# A nanobody against Methanoregula DNA polymerase sigma

## The starting interface

The starting design was a 117-residue nanobody that met DNA polymerase sigma from Methanoregula with all three CDR loops and part of its framework. All structures and binding outcomes described here were predicted by computation, and none came from an assay.

Target, possibly a single domain: MTSDRVLDLFYTEAVPVIRRVFFPEKVLVFGSRVKGTALENSDIDVIIIADFFRDIPFVNRAALVMKSVPFNRHVDYLCYTPDEFERTKDRSLILRDAAAYAVNVTG

Starting nanobody: QVQLQESGGGLVQAGGSLRLSCAASGSTSGIKLMGWYRQAPGKQRELVAVILRKYSLDADSVKGRFTISRDNAKNTVYLQMDSLRPEDTAVYYCNAAVYRGKMISYWGQGTQVTVSS

Modelled complex:
Amino acid sequence: MTSDRVLDLFYTEAVPVIRRVFFPEKVLVFGSRVKGTALENSDIDVIIIADFFRDIPFVNRAALVMKSVPFNRHVDYLCYTPDEFERTKDRSLILRDAAAYAVNVTG
Amino acid sequence: QVQLQESGGGLVQAGGSLRLSCAASGSTSGIKLMGWYRQAPGKQRELVAVILRKYSLDADSVKGRFTISRDNAKNTVYLQMDSLRPEDTAVYYCNAAVYRGKMISYWGQGTQVTVSS
């Protein structure tokens, strides 16, 4: 349970589906809802790290996740393989910033 | 150990239709994802469509013209290709991905689709 009701719903309804479908090594939540600066309409920002994405081009991965994981709010997915994440995490401003506070919700 | 057998390729006039089939055999119970990729001469292999359980995603270049479907009882995936264009000419490859602690991809040998103008 968190103080953000949208995050709590995501953790209970979406994360179990993500785990079952994509077999992620790691699922991280970041962005305004985690920092406590979210507006009512703010999206959920999620990183999924899974070998599942290996043969799927990066630009197609978020759409596949959104179609496979029903949720009543827009979620911004960033989807990496483990190797891609390791190569990118220190070079991306978004990932470097998120690393300081992102919540691991893999389970 | 999954074997993939593609069929249904051939020569067709622009505006025509083809239906590709891919039958999976062997240790098929672990297949999590099936799909179609294509490679045109001088180009890299590109995603055409994938199917995951009952959900599918197709590439923007074929959006609205191609439909992927799956018959789970037969372990067979289909690609219905309508309104074919010369730029759809390529070798089409079936893919199946199995999860065993990591994803393992299996590929068919490919089937040629040639669309004449």
């Amino acid at each position: 349970m968190t103080s953000d009701r949208v995050l709590d719903l995501f953790y209970t309804e979406a994360v179990p589906v993500i785990r079952r479908v994509f077999f992620p090594e790691k699922v991280l939540v970041f962005g305004s809802r985690v920092k406590g600066t979210a507006l009512e309409n703010s999206d959920i920002d999620v990183i999924i790290i899974a070998d599942f994405f290996r043969d799927i081009p990066f630009v197609n991965r978020a759409a596949l996740v959104m179609k496979s994981v029903p949720f009543n709010r827009h979620v911004d997915y960033l989807c990496y393989t483990p190797d891609e994440f390791e190569r990118t995490k220190d070079r991306s401003l978004i990932l470097r910033d998120a690393a300081a506070y992102a919540v691991n919700v893999t389970g | 150990q999954v074997q993939l057998q593609e069929s249904g390729g051939g020569l067709v006039q622009a505006g025509g239709s083809l239906r590709l089939s891919c039958a999976a055999s062997g240790s098929t119970s672990g297949i999590k994802l099936m799909g179609w990729y294509r490679q045109a001469p001088g180009k890299q292999r590109e995603l055409v469509a994938v199917i995951l359980r009952k959900y599918s995603l197709d590439a923007d270049s074929v959006k609205g013209r191609f439909t992927i479907s799956r018959d789970n009882a037969k372990n067979t995936v289909y690609l219905q290709m309508d309104s074919l264009r010369p730029e759809d000419t390529a070798v089409y490859y079936c893919n199946a991905a199995v999860y065993r602690g990591k994803m393992i991809s299996y590929w068919g040998q490919g089937t040629q689709v040639t669309v004449s103008s």

Numbering runs sequentially along each chain, without an antibody scheme. In CDR2, Leu52 rested on target Val21, Phe22, Phe52 and Leu64, Arg53 lay near target Arg20, and Tyr55 and Ser56 met target Lys67. Lys32 of CDR1 and Tyr99 of CDR3 touched target Phe23, while the nanobody's Met103, Ser105 and Tyr37 engaged the target stretch from Asp51 to Asp55.

Each trial made substitutions in the nanobody and was compared with the working design, the best so far.

## The CDR2 and CDR3 contacts

In trial 1, L52Y with Y99E was predicted to destabilize the complex greatly, leaving no reliable pose. Tyrosine may have crowded the hydrophobic site of Leu52, or glutamate may have been a poor partner for target Phe23.

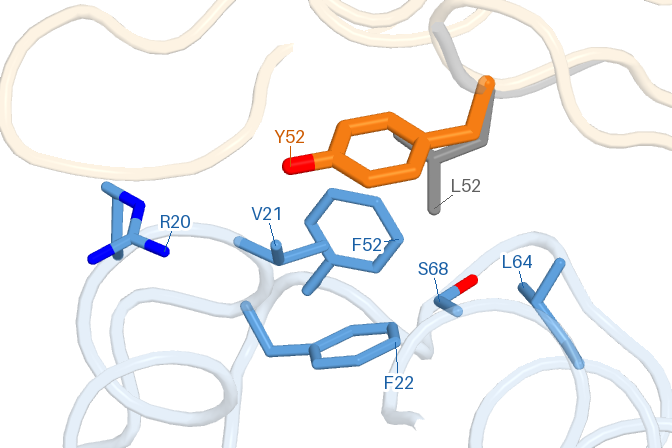
L52Y is overlaid on the earlier pose near target Val21, Phe52 and Leu64, with the old side chain gray, the new one orange and target residues blue. Each close-up shows one of several predicted models, with close polar atoms joined by dashes; some don't hold up in repeat predictions, and the text doesn't count them.

Trial 2, S105G, was predicted to weaken binding. The pose became uncertain, but glycine lacks the hydroxyl that had hydrogen-bonded to target Asp55, which could explain the loss.

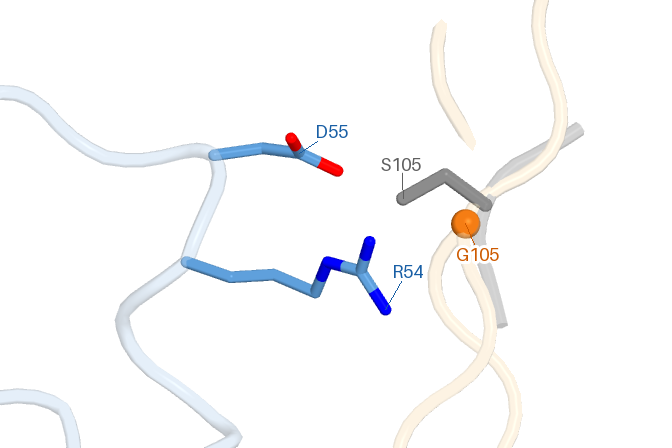
S105G is shown beside target Arg54 and Asp55.

Predicted binding was also reduced in trial 3, by Y55F with Y99T, again without a dependable pose. The pair removed a hydroxyl near target Lys67 and Ser68 and a ring beside target Phe23, and either could have mattered.

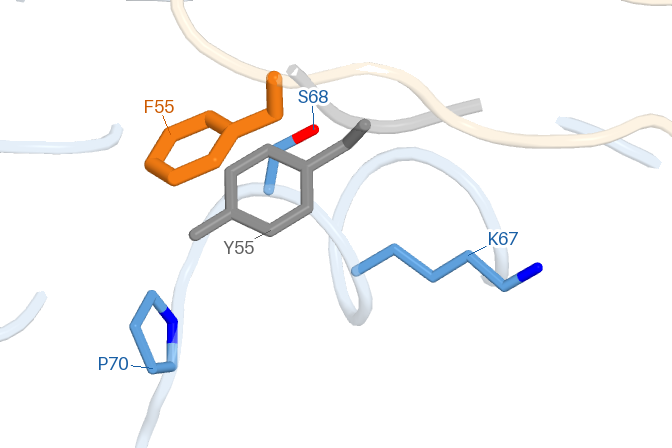
Y55F is shown with target Lys67, Ser68 and Pro70.

R53E, in trial 4, was predicted to strengthen binding and entered the working design. Glu53 made no consistent contact, so the likely benefit was relief of the repulsion between Arg53 and target Arg20. Meanwhile the nanobody's Tyr37 gained packing against target Asp55, and Leu52 lost contact with target Val21 and Phe22.

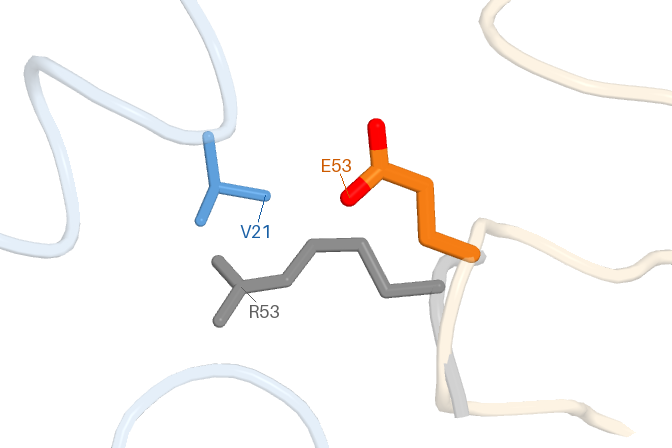
R53E is shown near target Val21.

In trial 5, Y99S reduced predicted binding. Tyrosine had lain against target Phe23, whereas the short serine held no lasting contact, suggesting that this packing was useful.

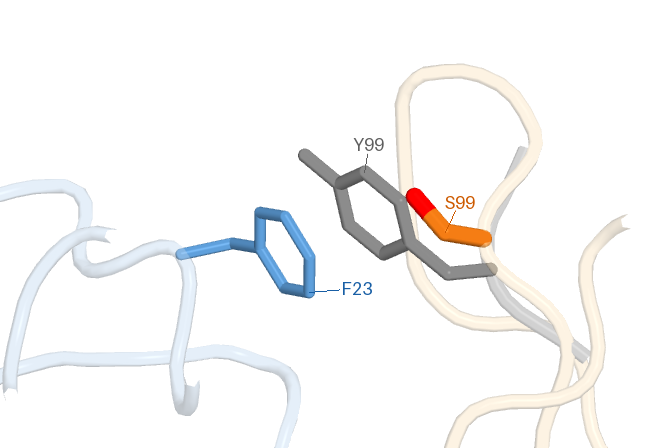
Y99S is shown beside target Phe23.

Trial 6 combined L57Q and M103Q, which were predicted to destabilize the complex severely, and no trustworthy pose emerged. Leu57 had covered target Asn60 and Leu64, and Met103 target Asp51 and Phe52. Polar amides probably suited one or both sites poorly.

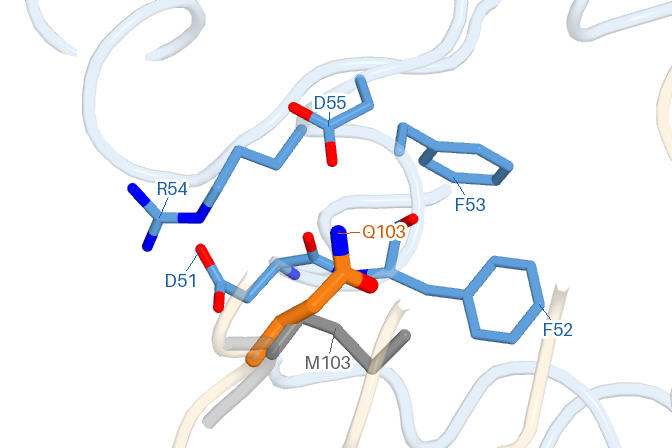
M103Q is overlaid on the earlier pose beside target Asp51, Phe52 and Arg54.

With L52V and Y55N in trial 7, predicted binding was greatly improved, and both joined the working design. Val52 still touched target Phe52 and Leu64, while Asn55 kept target Lys67 but lost Ser68. The nanobody's Glu53 now formed a salt bridge with target Arg20. Smaller side chains may have let CDR2 settle better, though neither substitution could be credited separately.

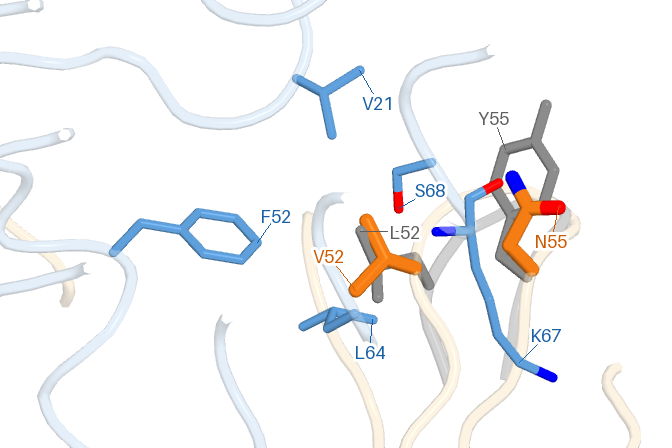
L52V and Y55N are shown with target Phe52, Leu64 and Lys67.

S105D, in trial 8, was predicted to weaken binding sharply, and the pose was unreliable. A hydrogen-bond donor to target Asp55 had become a negative charge, which plausibly repelled that aspartate in this design.

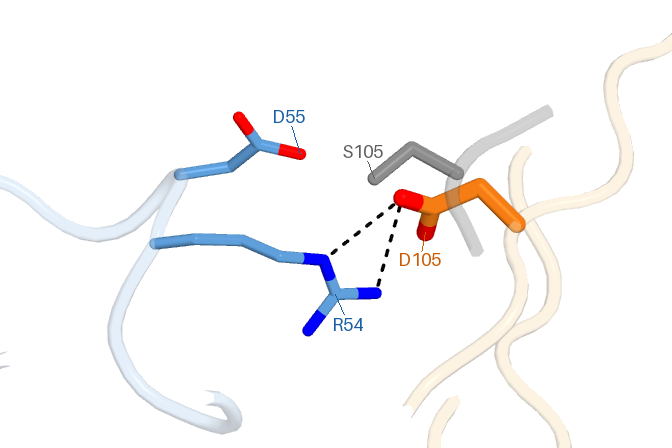
S105D is shown beside target Arg54 and Asp55.

## CDR1 and CDR2 along the target helices

Trial 9 paired K32S with N55R and lowered predicted binding. Ser32 still touched target Phe23, Arg55 added a hydrogen bond to the backbone of target Lys67, and the nanobody's Trp107 reached target Asp55. These contacts did not explain the decline.

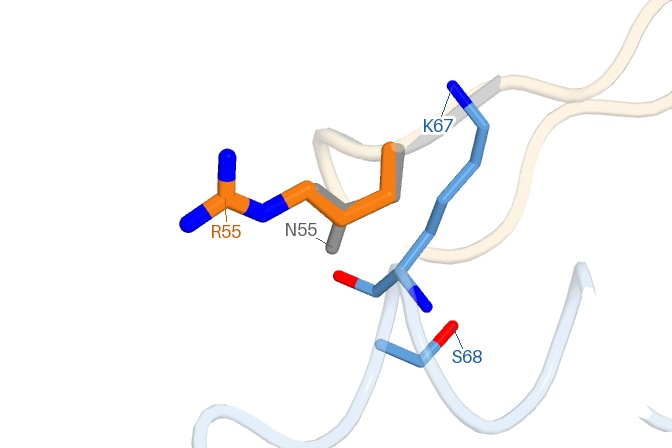
N55R is shown with target Lys67 and Ser68.

In trial 10, L33F and E53L were predicted to destabilize the complex substantially. Phe33 kept the contacts with target Phe52 and Ile56, but Leu53 gave up the salt bridge to target Arg20 and only grazed Val21. The lost charge pair was the more evident suspect.

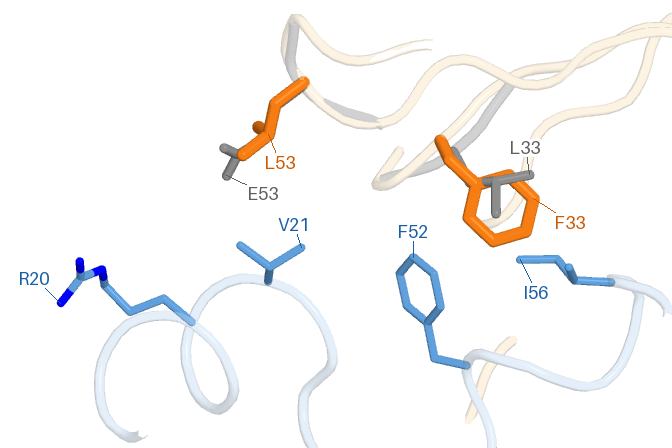
L33F and E53L are shown with target Arg20, Val21, Phe52 and Ile56.

Predicted binding was essentially unchanged by N55T with Y99F in trial 11, so the working design stood. Thr55 touched target Lys67 and Ser68, Leu57 gained target Ala63, and Phe99 stayed against target Phe23. The ring at nanobody position 99 seemed to matter more than its hydroxyl.

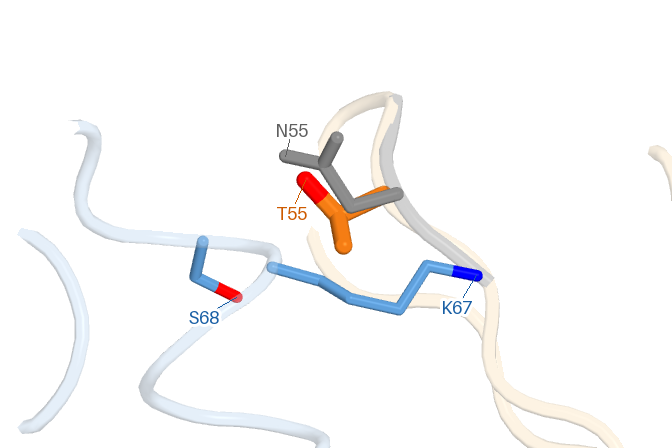
N55T is shown with target Lys67 and Ser68.

V50E and S56L, in trial 12, caused a large fall in predicted binding and left the pose in doubt. Val50 had made no regular contact, but glutamate would bring charge near the hydrophobic target Ile56 and Leu64. Leucine might also have disturbed the backbone hydrogen bond from Ser56 to target Lys67.

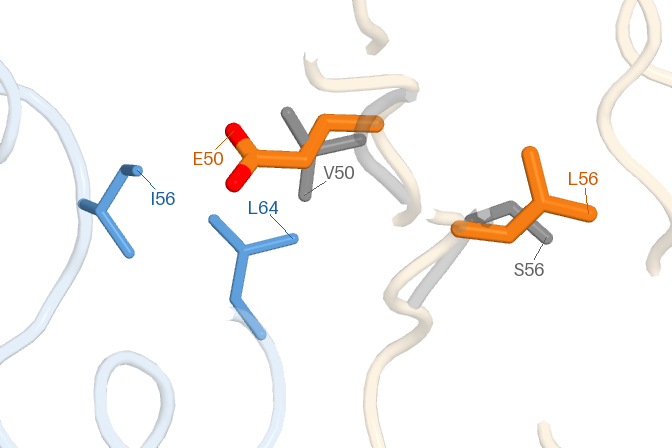
V50E and S56L are overlaid on the earlier pose, with target Ile56 and Leu64.

## CDR3 at the target's Arg54 loop

Trial 13, A97K with S105D, was predicted to stabilize the complex, and both substitutions were carried forward. Where Ala97 had no persistent contact, Lys97 hydrogen-bonded to the backbone of target Phe52 and Arg54 and packed against Phe52 and Ile56. Asp105 formed a salt bridge with target Arg54. The nanobody's Val50, Leu57 and Met103 also gained packing, while Leu33 lost target Ile56 and Met103 lost its hydrogen bond to target Asp51.

Lys97 lay near the like charge of target Arg54, and Asp105 near that of target Asp55. Yet this variant differed from trial 8 only by A97K, so lysine made the difference, perhaps by anchoring the target loop and offsetting the negative charge.

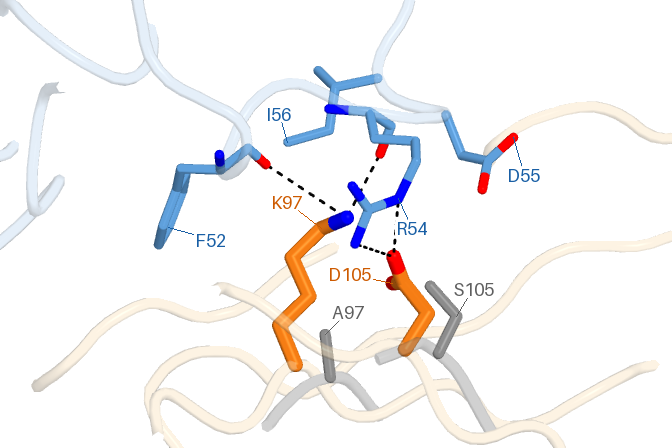
A97K and S105D are shown with target Phe52, Arg54, Asp55 and Ile56.

In trial 14, K97L with D105S was predicted to weaken binding. Leu97 touched target Phe52 and Arg54 but could not hydrogen-bond through its side chain, and Ser105 traded the salt bridge for a hydrogen bond to target Asp55. Nonpolar bulk with serine apparently could not replace the charged pair.

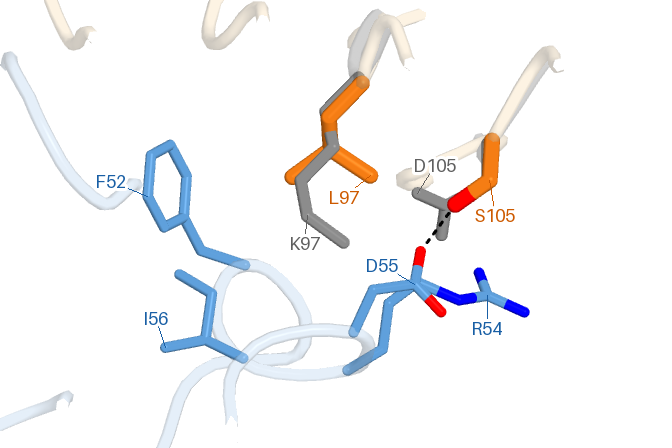
K97L and D105S are shown with target Phe52, Arg54 and Asp55.

D105H, in trial 15, left predicted binding about level and was not adopted. His105 hydrogen-bonded to target Asp51 and packed against Asp51 and Arg54. Lys97 no longer sat close to that arginine's charge, and Met103 lost its backbone hydrogen bond to it. With Lys97 present, the salt bridge from Asp105 appeared replaceable.

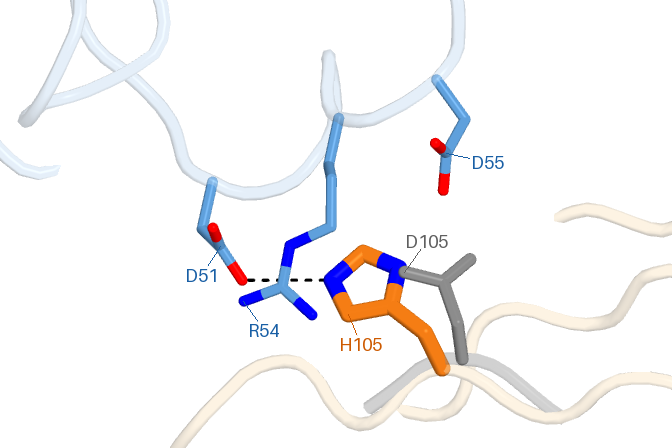
D105H is shown with target Asp51, Arg54 and Asp55.

## CDR2 around target Leu64 and Arg20

Trial 16 introduced V50Y and V52I, and predicted binding was greatly reduced. Tyr50 still met target Leu64, and Ile52 added target Val21 to its contacts, but Leu57 lost target Asn60. The extra bulk may have shifted CDR2, with neither substitution separately to blame.

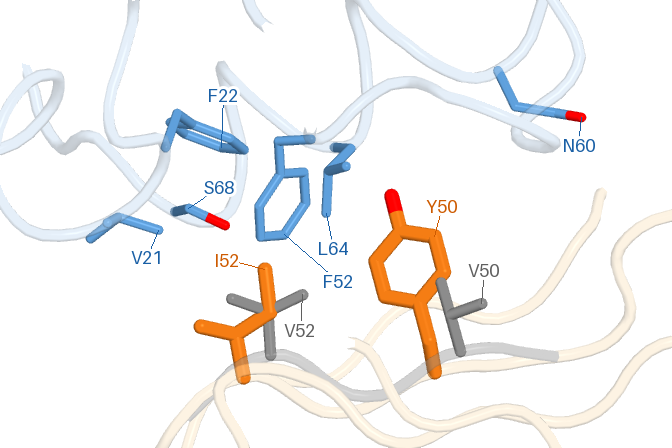
V50Y and V52I are shown with target Val21, Phe52, Asn60 and Leu64.

V50I made little difference to predicted binding in trial 17, and valine was retained. Isoleucine reached target Ile56 as well as Leu64, so a slightly larger aliphatic group seemed to fit without benefit.

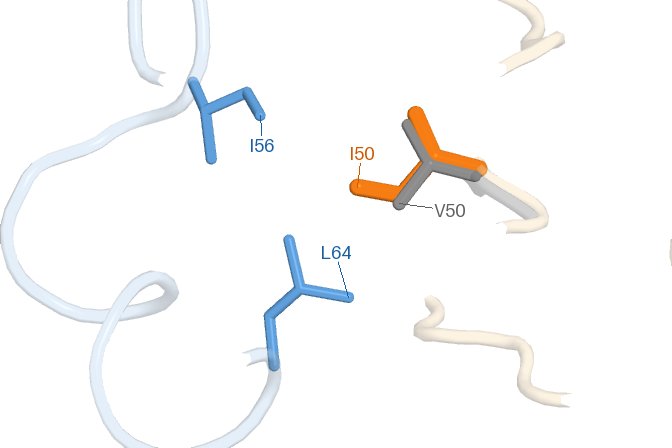
V50I is shown with target Ile56 and Leu64.

In trial 18, E53L alone was predicted to weaken binding markedly. Leucine again only brushed target Val21, the salt bridge to target Arg20 vanished, and Met103 lost target Phe23. This supported the charge pair's importance and suggested that E53L could account for trial 10, leaving L33F unjudged.

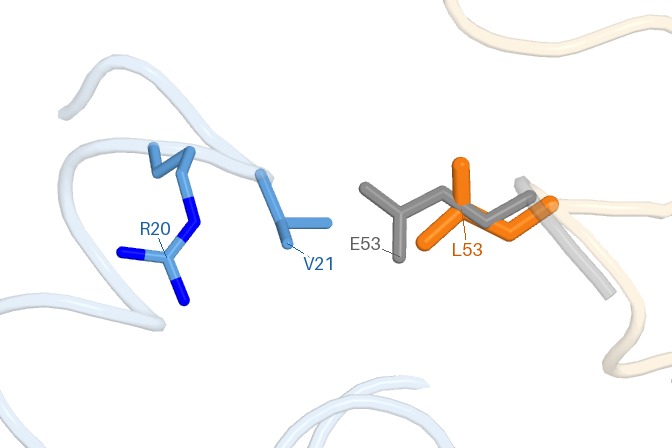
E53L is shown with target Arg20 and Val21.

## What the target wants from a binder

The best design came from trial 13 and carried L52V, R53E, Y55N, A97K and S105D. Its predicted binding was far better than that of the start, and its interface was modelled with confidence.

Final nanobody: QVQLQESGGGLVQAGGSLRLSCAASGSTSGIKLMGWYRQAPGKQRELVAVIVEKNSLDADSVKGRFTISRDNAKNTVYLQMDSLRPEDTAVYYCNAKVYRGKMIDYWGQGTQVTVSS

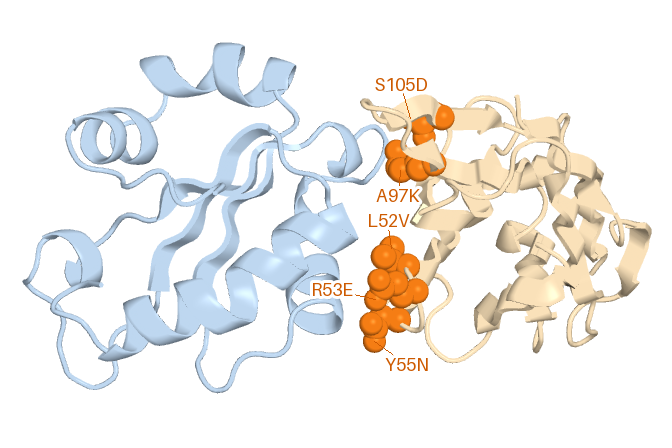
The final complex is shown with the target pale blue, the nanobody pale orange and the side chains that differ from the start as orange spheres.

The predictions favored glutamate at nanobody position 53, facing target Arg20, and lysine at 97, reaching the backbone of target Phe52 and Arg54. Alongside that lysine, either aspartate or histidine suited position 105. Framework Tyr37, Arg45 and Trp107 met target Asp55, though they were never varied.

Against target Phe52 and Leu64, the predictions favored modest aliphatic side chains: valine or isoleucine at nanobody position 50 and valine at 52. They also favored an aromatic ring at 99 against target Phe23, and a small polar residue at 55 beside target Lys67. The evidence for 52 and 55 came only from paired substitutions, as did the case for keeping Ser56, Leu57 and Met103.

The predictions argued against arginine or leucine at nanobody position 53, serine at 99, glycine at 105, and aspartate at 105 without Lys97. Less certainly, they discouraged large rings at 50 or 52 and new charged or polar groups against the target's hydrophobic patch.